Designing a minibinder against a DUF7053 domain-containing protein from Diaporthales

Target sequence: MAKDQTLQYTTEVKGNVTAEQAVAALQDHQFFLDTDPNLISSRTDTLPKDGKLHTIPEAVQAIKKGDTRCYEVVDKVPGVALFAKLLPGLGTITNHYQITDTNDGIFVYLQAALGVSQERRWEVVEDKDGLCIVEYVTISCSRLLYESVKGQQDAHWKDVHGQYARKMGGEVGNQYSS

Starting binder sequence: MSKEEKIRELKEKLEETLEKIDEVMDKLEEAKAQGSSPERIQELTQELNFHLRRAGDLNNQIEELMQ

Predicted structure:
């Protein structure tokens, strides 16, 4: 399996946006799903099809608010040559999300095709210098796929964070990743 | 076996196959770095292609069951 490295993506949010407004925006699950550029359809599920809820990290469990919600999402197969080679004849794939609200944002687990999974932690950070949204992403997959999956994240994260900044009623400030 | 259990079994097989792909890719990179024969390179490439096809087939079976 590819090395699991936590990626961090930070966007400063300018304007008159409270932490409560920012957390509420992150907790709009349909908005999160709609940021997917390949989305065809989504629906609520009651349980994962393989019968197993993902074990949420202990630190996230300590701040969780309410039950995990499950979603089934139908996507177009990504237009990356490697996915087309590995999935010949498929027009769509089905992704499975488990989303849990936290006191400062959300935690998202994704099960995707070809054994790809991702953990995402979204949090609002506010101090006297301003408000930020921070996204942590851990990708678990074959080394064959890792650079392609990370590349898609790197190509799209700024636009996704920009959509959130505008949804919160603010403007995009400085954006940086590590 | 249940549909849930079959899905889990197929996911395990897919993970094993993806690990084999990683292993063969390591061998192929090592063989290139060492200047191995064209015959050895072709053997590893054929092994890689076998596992790539298997991974795709397993994924398709999982997708079918999850619909």
């Amino acid at each position: 399996m590819a090395k699991d490295q936590t990626l961090q993506y930070t966007t400063e949010v300018k304007g008159n946006v409270t932490a409560e407004q920012a957390v509420a925006a992150l907790q709009d699950h349909q908005f999160f799903l709609d940021t997917d550029p390949n989305l065809i359809s989504s629906r609520t599920d009651t349980l994962p099809k393989d019968g197993k809820l993902h074990t949420i990290p202990e630190a996230v469990q300590a701040i969780k608010k309410g039950d995990t919600r499950c979603y089934e999402v139908v996507d177009k197969v990504p237009g990356v040559a490697l996915f087309a080679k590995l999935l010949p004849g498929l027009g769509t794939i089905t992704n499975h999300y488990q989303i849990t609200d936290t006191n400062d944002g959300i935690f998202v687990y994704l099960q995707a095709a070809l054994g790809v999974s991702q953990e995402r932690r979204w949090e609002v950070v506010e101090d006297k210098d301003g408000l930020c949204i921070v996204e942590y992403v851990t990708i678990s997959c074959s080394r064959l796929l890792y650079e392609s999956v990370k590349g898609q994240q790197d190509a799209h994260w700024k636009d996704v964070h920009g959509q959130y900044a505008r949804k919160m009623g603010g403007e995009v400030g400085n954006q940086y990743s590590s | 076996m249940s549909k849930e259990e079959k899905i889990r079994e197929l996911k395990e097989k897919l993970e094993e196959t993806l690990e084999k792909i990683d292993e063969v890719m390591d061998k192929l990179e090592e063989a290139k770095a060492q200047g191995s024969s064209p015959e050895r390179i072709q053997e590893l490439t054929q092994e890689l292609n076998f596992h790539l096809r298997r991974a795709g087939d397993l994924n398709n079976q999982i997708e079918e069951l999850m619909q």

Nothing here was measured in an assay: every structure and every effect on binding is a model's prediction.

The first variant makes two replacements in the binder, M25->P in helix 1 and N59->G in helix 2, and comes out behind the starting design in the prediction. Neither design docks in a reliable position, so there are no contacts to compare. Proline and glycine both tend to destabilize helices, which may be the cause, though their effects cannot be separated. The starting design remains the incumbent, meaning the best so far and the base for the next variant.

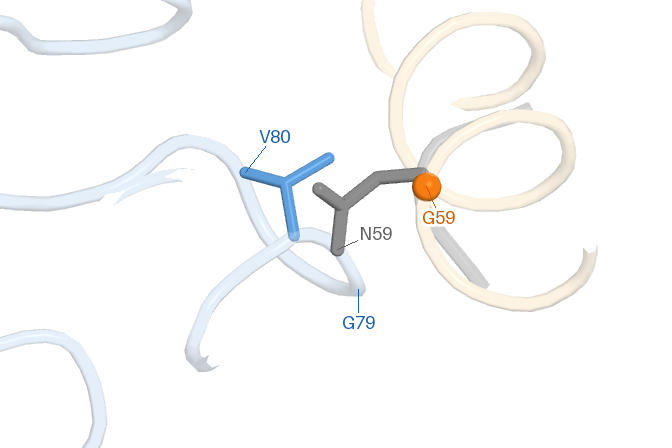
N59->G near target G79 and V80, with the old binder laid onto the new pose, the old side chain in gray, the new one in orange and target residues in blue. These views use one predicted model apiece and draw its polar contacts as dashes; the text counts only contacts that most of the models share.

With E23->D in helix 1, the modelled interaction gets stronger. The replacement keeps the negative charge and shortens the side chain by one carbon. The binder now takes up a defined position, but D23 has no consistent partner on the target, so direct contacts do not explain the gain. This variant becomes the incumbent.

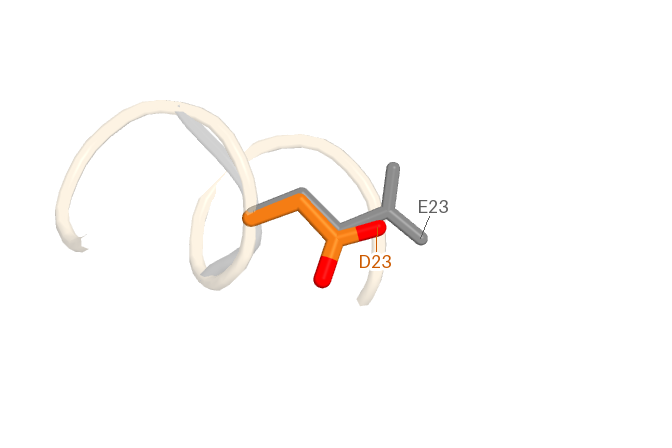
E23->D, with the old binder laid onto the new pose and no target residue close enough to draw.

Next is E15->I, also in helix 1, which comes out behind in the prediction. The glutamate has no lasting contact with the target, yet with isoleucine in its place the docking becomes uncertain. No lost contact at this position accounts for that, and the incumbent keeps E15.

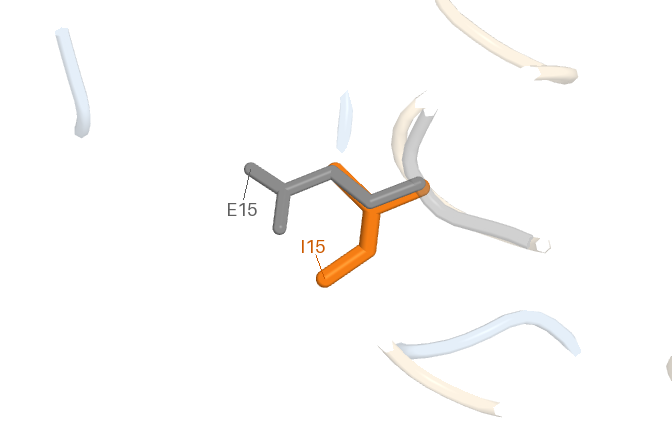
E15->I, with no target residue within drawing distance.

The helix 1 replacement D22->Y makes the modelled interaction much weaker. In the incumbent, D22 forms a salt bridge with target R143, while the variant has no dependable binding position. Tyrosine is bulky and uncharged, so a reasonable inference is that the binder, as it stands, relies on that charge pair.

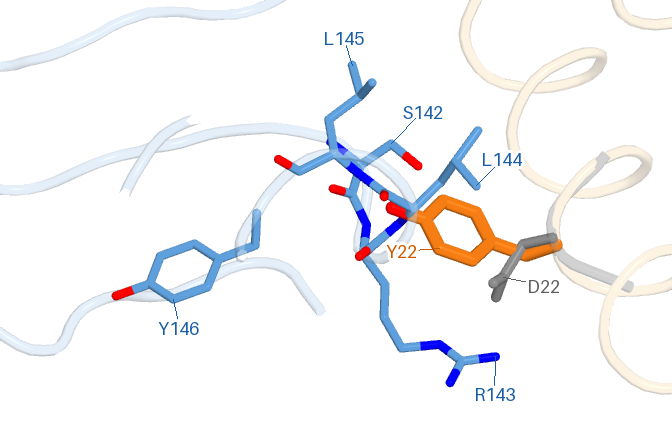
D22->Y near target R143, L144 and L145, with the variant laid onto the earlier design's pose.

L14->V, further toward the start of helix 1, lands far behind in the prediction. Binder L14 rests against target L114, and with valine the model can no longer place the binder reliably. Valine is still hydrophobic, but it is shorter and branches close to the backbone, so it probably fits that leucine less well. It is also a poorer helix former.

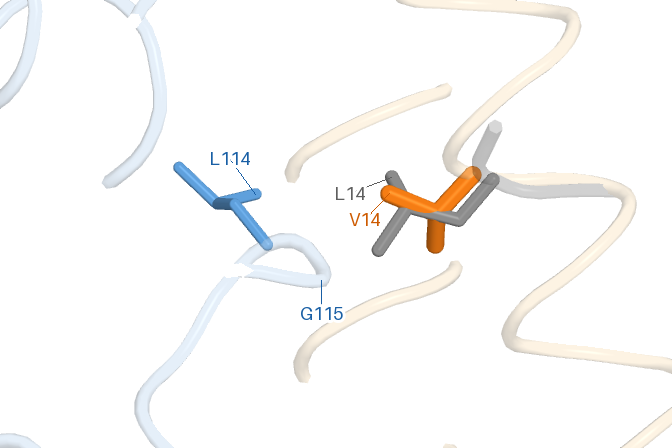
L14->V beside target L114 and G115.

Combining E15->I and D22->Y leaves the modelled interaction much weaker than the incumbent's. The salt bridge from binder D22 to target R143 is again removed, and the docking is again uncertain. The isoleucine does not make up for the loss, so the incumbent still carries only E23->D.

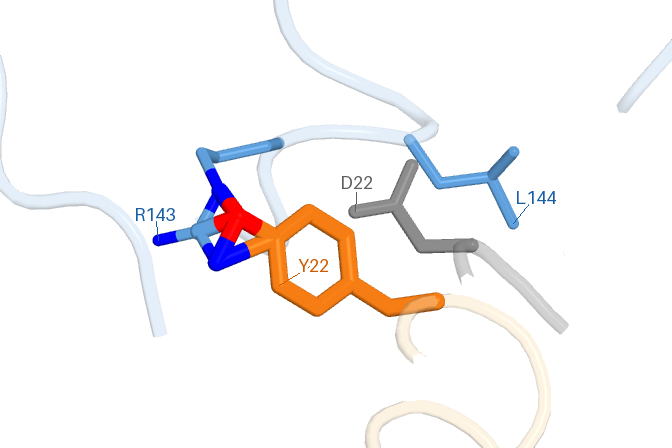
D22->Y beside target R143 and L144.

The next variant carries E4->P, E19->D and D22->Y in helix 1, plus M66->R in helix 2, and comes out far ahead in the prediction. Binder E4 lay against target D50 and G51, and P4 keeps the D50 contact. Where E19 had no regular partner, D19 forms a salt bridge with target R143. Y22 gives up the aspartate's bridge to R143 and instead lies against that arginine and target L144. R66 keeps the methionine's contacts with target K49 and H96 and adds a salt bridge to target D50. Elsewhere, binder D23 gains a bridge to R143, binder D26 loses one, and binder N60 loses its contact with target L90.

So D22->Y, costly twice before, is now part of a large predicted gain. One plausible reading is that D19 and D23 take over the pairing with R143, freeing position 22 to cover nonpolar surface. No single replacement can be given the credit, and all four pass into the new incumbent.

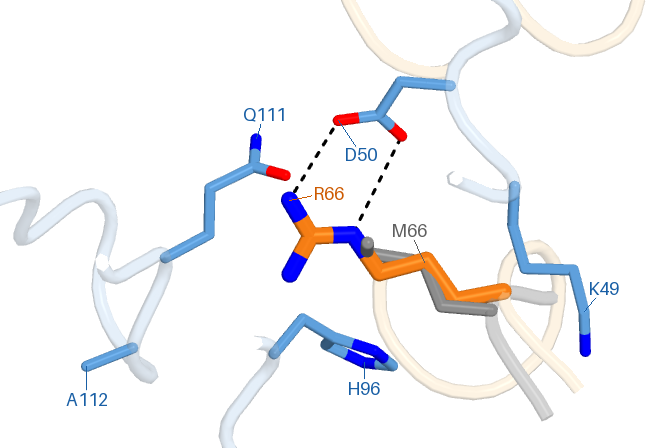
M66->R among target K49, D50, H96 and Q111.

With L52->F in helix 2, the modelled interaction gets stronger. The leucine touches only target L86, whereas phenylalanine reaches L82, K85 and L86 along a target helix. The larger ring seems to suit a patch made of two leucines and the hydrocarbon stem of a lysine. F52 is carried forward.

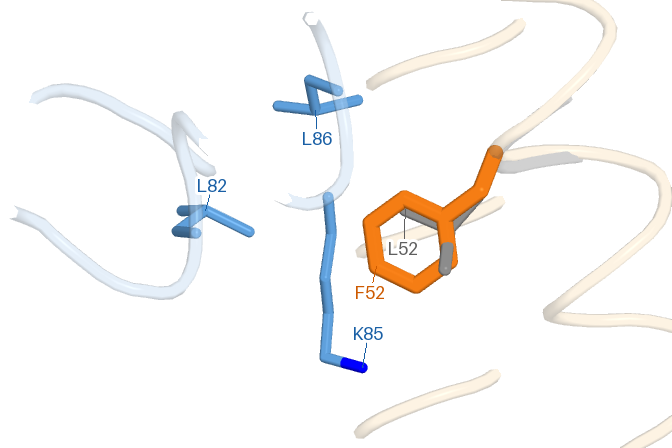
L52->F next to target L82, K85 and L86.

R66->E, at the end of helix 2, falls far behind in the prediction. In the current incumbent the arginine lies against target K49, while glutamate holds no consistent contact. An acid might look like a natural partner for that lysine, but the target's next residue is D50, which may repel it. The shorter reach could matter too.

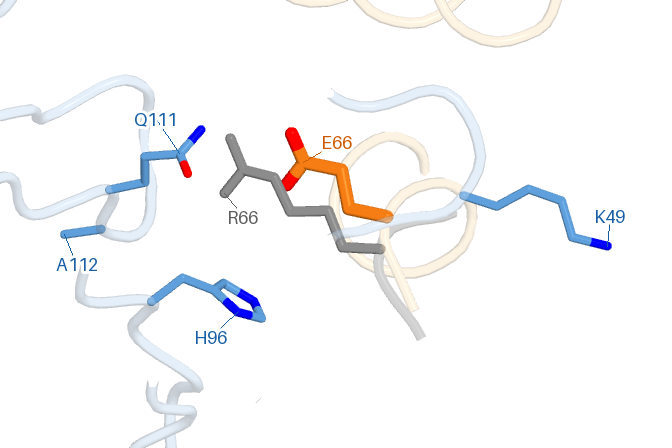
R66->E with target K49, H96, Q111 and A112.

For E63->L in helix 2, the modelled interaction gets much weaker. E63 only grazes target T94, H96 and A113, yet the leucine variant has no reliable docking position. Such light contacts hardly explain so large a loss, though a polar side chain may be preferred beside the threonine and histidine. E63 stays.

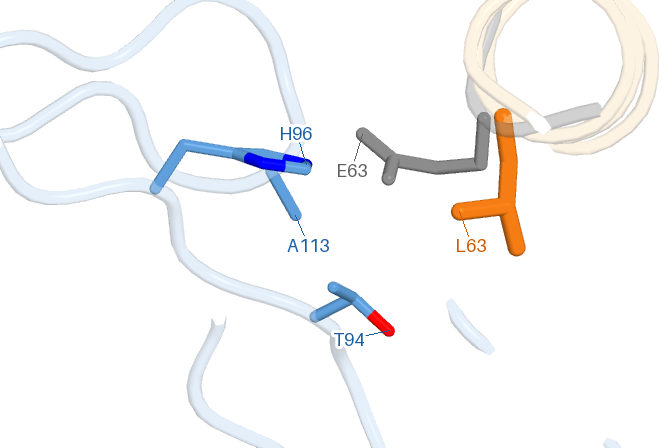
E63->L near target T94, H96 and A113, with the variant superimposed on the earlier design's pose.

R66->K puts the design far behind the incumbent in the prediction. Lysine preserves the positive charge and the contact with target K49, and even adds one with target H96, so the contacts do not account for the drop. Charge alone appears insufficient here. Arginine's flat guanidinium group, with its longer reach and several hydrogen bond donors, may offer something that neither lysine nor glutamate can.

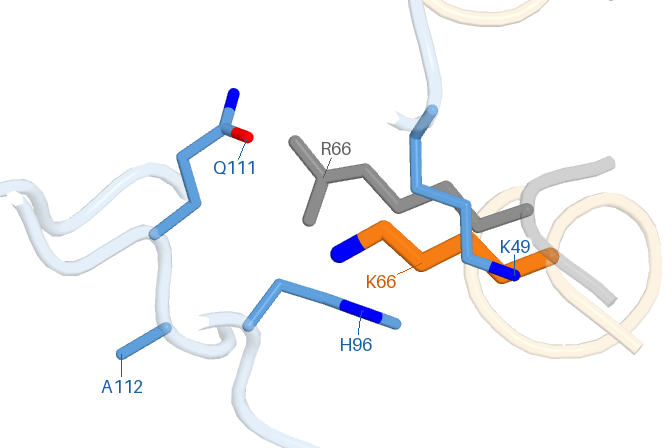
R66->K with target K49, H96, Q111 and A112.

When D19->N, D23->R and M25->I in helix 1 are combined with R66->K, the modelled interaction gets much weaker. In the incumbent, D19 and D23 both bridge to target R143, M25 brushes target L144 and R66 meets target K49. The variant cannot be placed with confidence. Neutralizing one acid and turning the other positive should be unfavorable next to R143, but R66->K is very costly even alone, so the share of the other three is unknown.

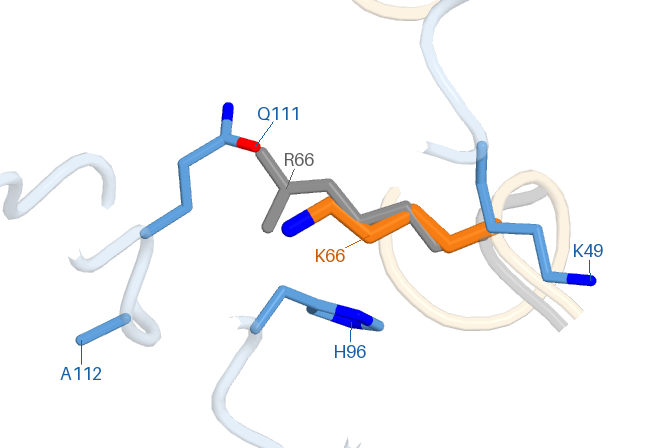
R66->K near target K49, H96 and Q111, with the variant overlaid on the earlier design's pose.

Another variant joins K11->E and E15->A in helix 1 with N59->H and R66->D in helix 2, and it comes out far behind in the prediction. Position 11 trades glancing contacts with target D50 and Q111 for a salt bridge to target K49, and position 15 loses a faint touch on target M1. H59 keeps the asparagine's contact with target L87, but loses both its packing against target L114 and its hydrogen bond to that residue's backbone. D66 leaves K49 to touch and hydrogen bond with target H96, and binder E63 gains a hydrogen bond to target T94. New polar contacts thus need not add up to a predicted gain. Giving up R66 and N59 is a likely cause, though this variant isolates neither.

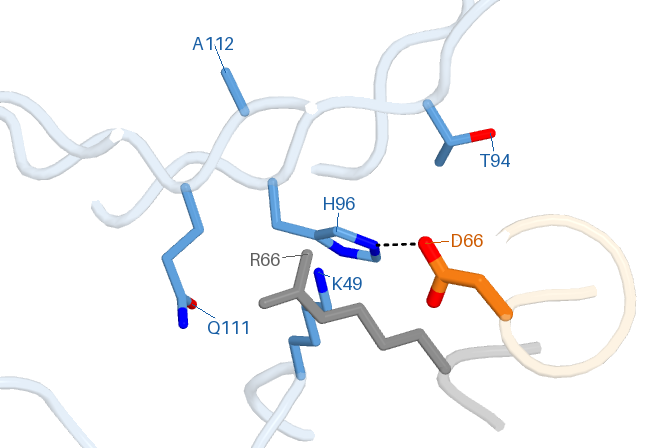
R66->D among target K49, T94, H96 and Q111.

P4->Q together with L14->R, both in helix 1, makes the modelled interaction much weaker. P4 sits against target D50 and L14 against target L114 in the incumbent, whereas the variant's docking is uncertain. Setting a charged side chain against a leucine is the more obvious suspect, given how valine fared at position 14, but the glutamine may contribute.

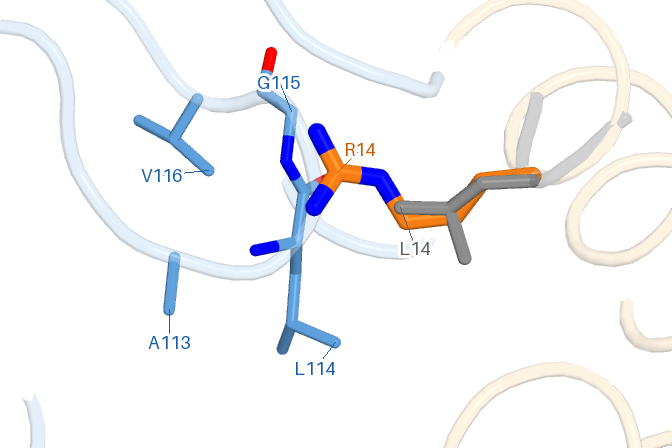
L14->R near target A113, L114, G115 and V116, with the variant laid onto the earlier design's pose.

E15->I in helix 1 paired with G56->R in helix 2 comes out ahead in the prediction. Position 15 goes from skimming target M1 to resting on target S142. G56, with no side chain, scarcely reaches target L86, while R56 lies against target L86 and P88 and hydrogen bonds to the backbone of target K85. Binder K11 also picks up target G115, and binder D19 gains a contact with S142 and a hydrogen bond to the backbone of target R143.

Arginine plausibly fills space that glycine left empty, and it favors a helix more. E15->I was unfavorable alone in an earlier design, so it may either suit the changed interface or simply be outweighed by its partner. Both replacements join the incumbent.

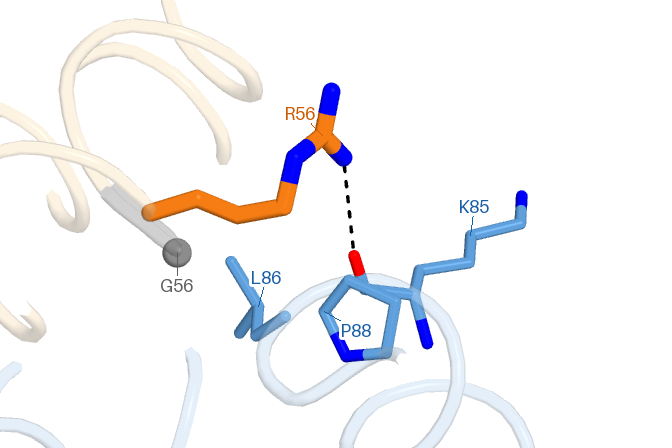
G56->R beside target K85, L86 and P88.

With L14->M in helix 1, the modelled interaction gets weaker. Methionine still touches target L114, binder L18 now meets that leucine too, and binder R8 gains a hydrogen bond to the backbone of target D50. However, binder K11 loses target G115, and binder N59 loses both its packing and its backbone hydrogen bond with L114. The longer, more flexible side chain may shift how both helices sit around that residue. L14 stays.

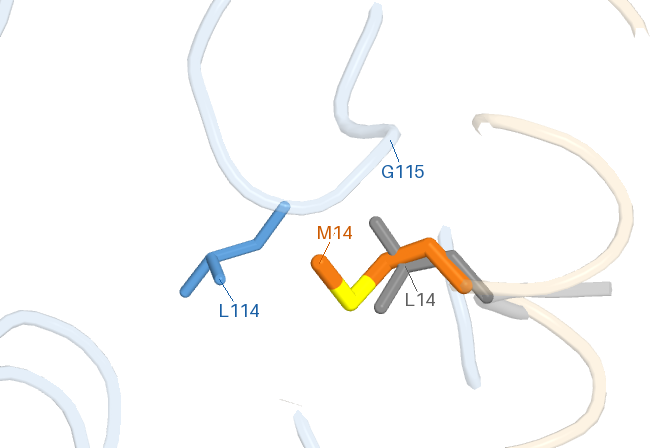
L14->M beside target L114 and G115.

The best design overall carries E4->P, E15->I, E19->D, D22->Y, E23->D, L52->F, G56->R and M66->R. It comes out far ahead of the starting design in the prediction, and its interface is modelled with confidence.

Final binder sequence: MSKPEKIRELKEKLIETLDKIYDVMDKLEEAKAQGSSPERIQELTQELNFHFRRARDLNNQIEELRQ

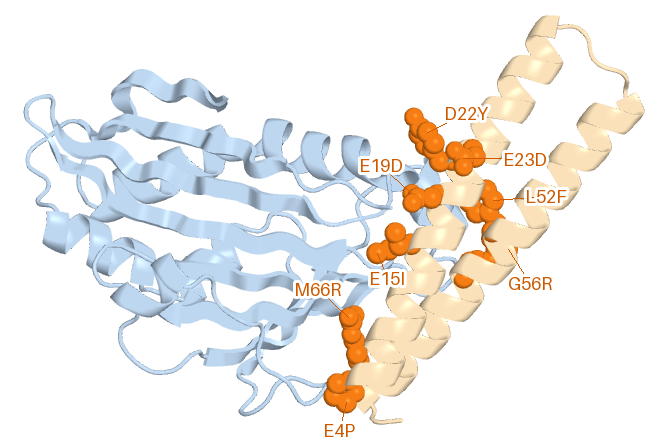
The whole final complex, with the target in pale blue, the binder in pale orange and the side chains that differ from the start as orange spheres.

Against this target, the predictions favor hydrophobic contact with its leucines, bordered by specific polar groups. On helix 1, binder L14 meets target L114, and leucine does better there than valine or methionine. Binder L18 spans target L86, S142, L144 and L145, binder I21 and Y22 cover L144, and binder I15 rests on S142. Binder P4 and I7 touch target D50, and binder K11 touches target G115. Of these, I7, L18 and I21 were never varied. The predictions also appear to favor an acid near target R143: in the final model, binder D19 hydrogen bonds to its backbone and to S142, although the earlier salt bridges from D19 and D23 are no longer seen.

On helix 2, the predictions favor an aromatic ring at position 52 against target L82, K85 and L86, and arginine specifically at 66 against target K49 and Q111. With less direct evidence, they favor arginine at 56 and asparagine at 59, which hydrogen bond to the target backbone at K85 and L114 respectively. They argue against lysine or an acid at 66, leucine in place of E63, and probably against introducing proline or glycine in mid-helix or removing acids near target R143 without supplying another.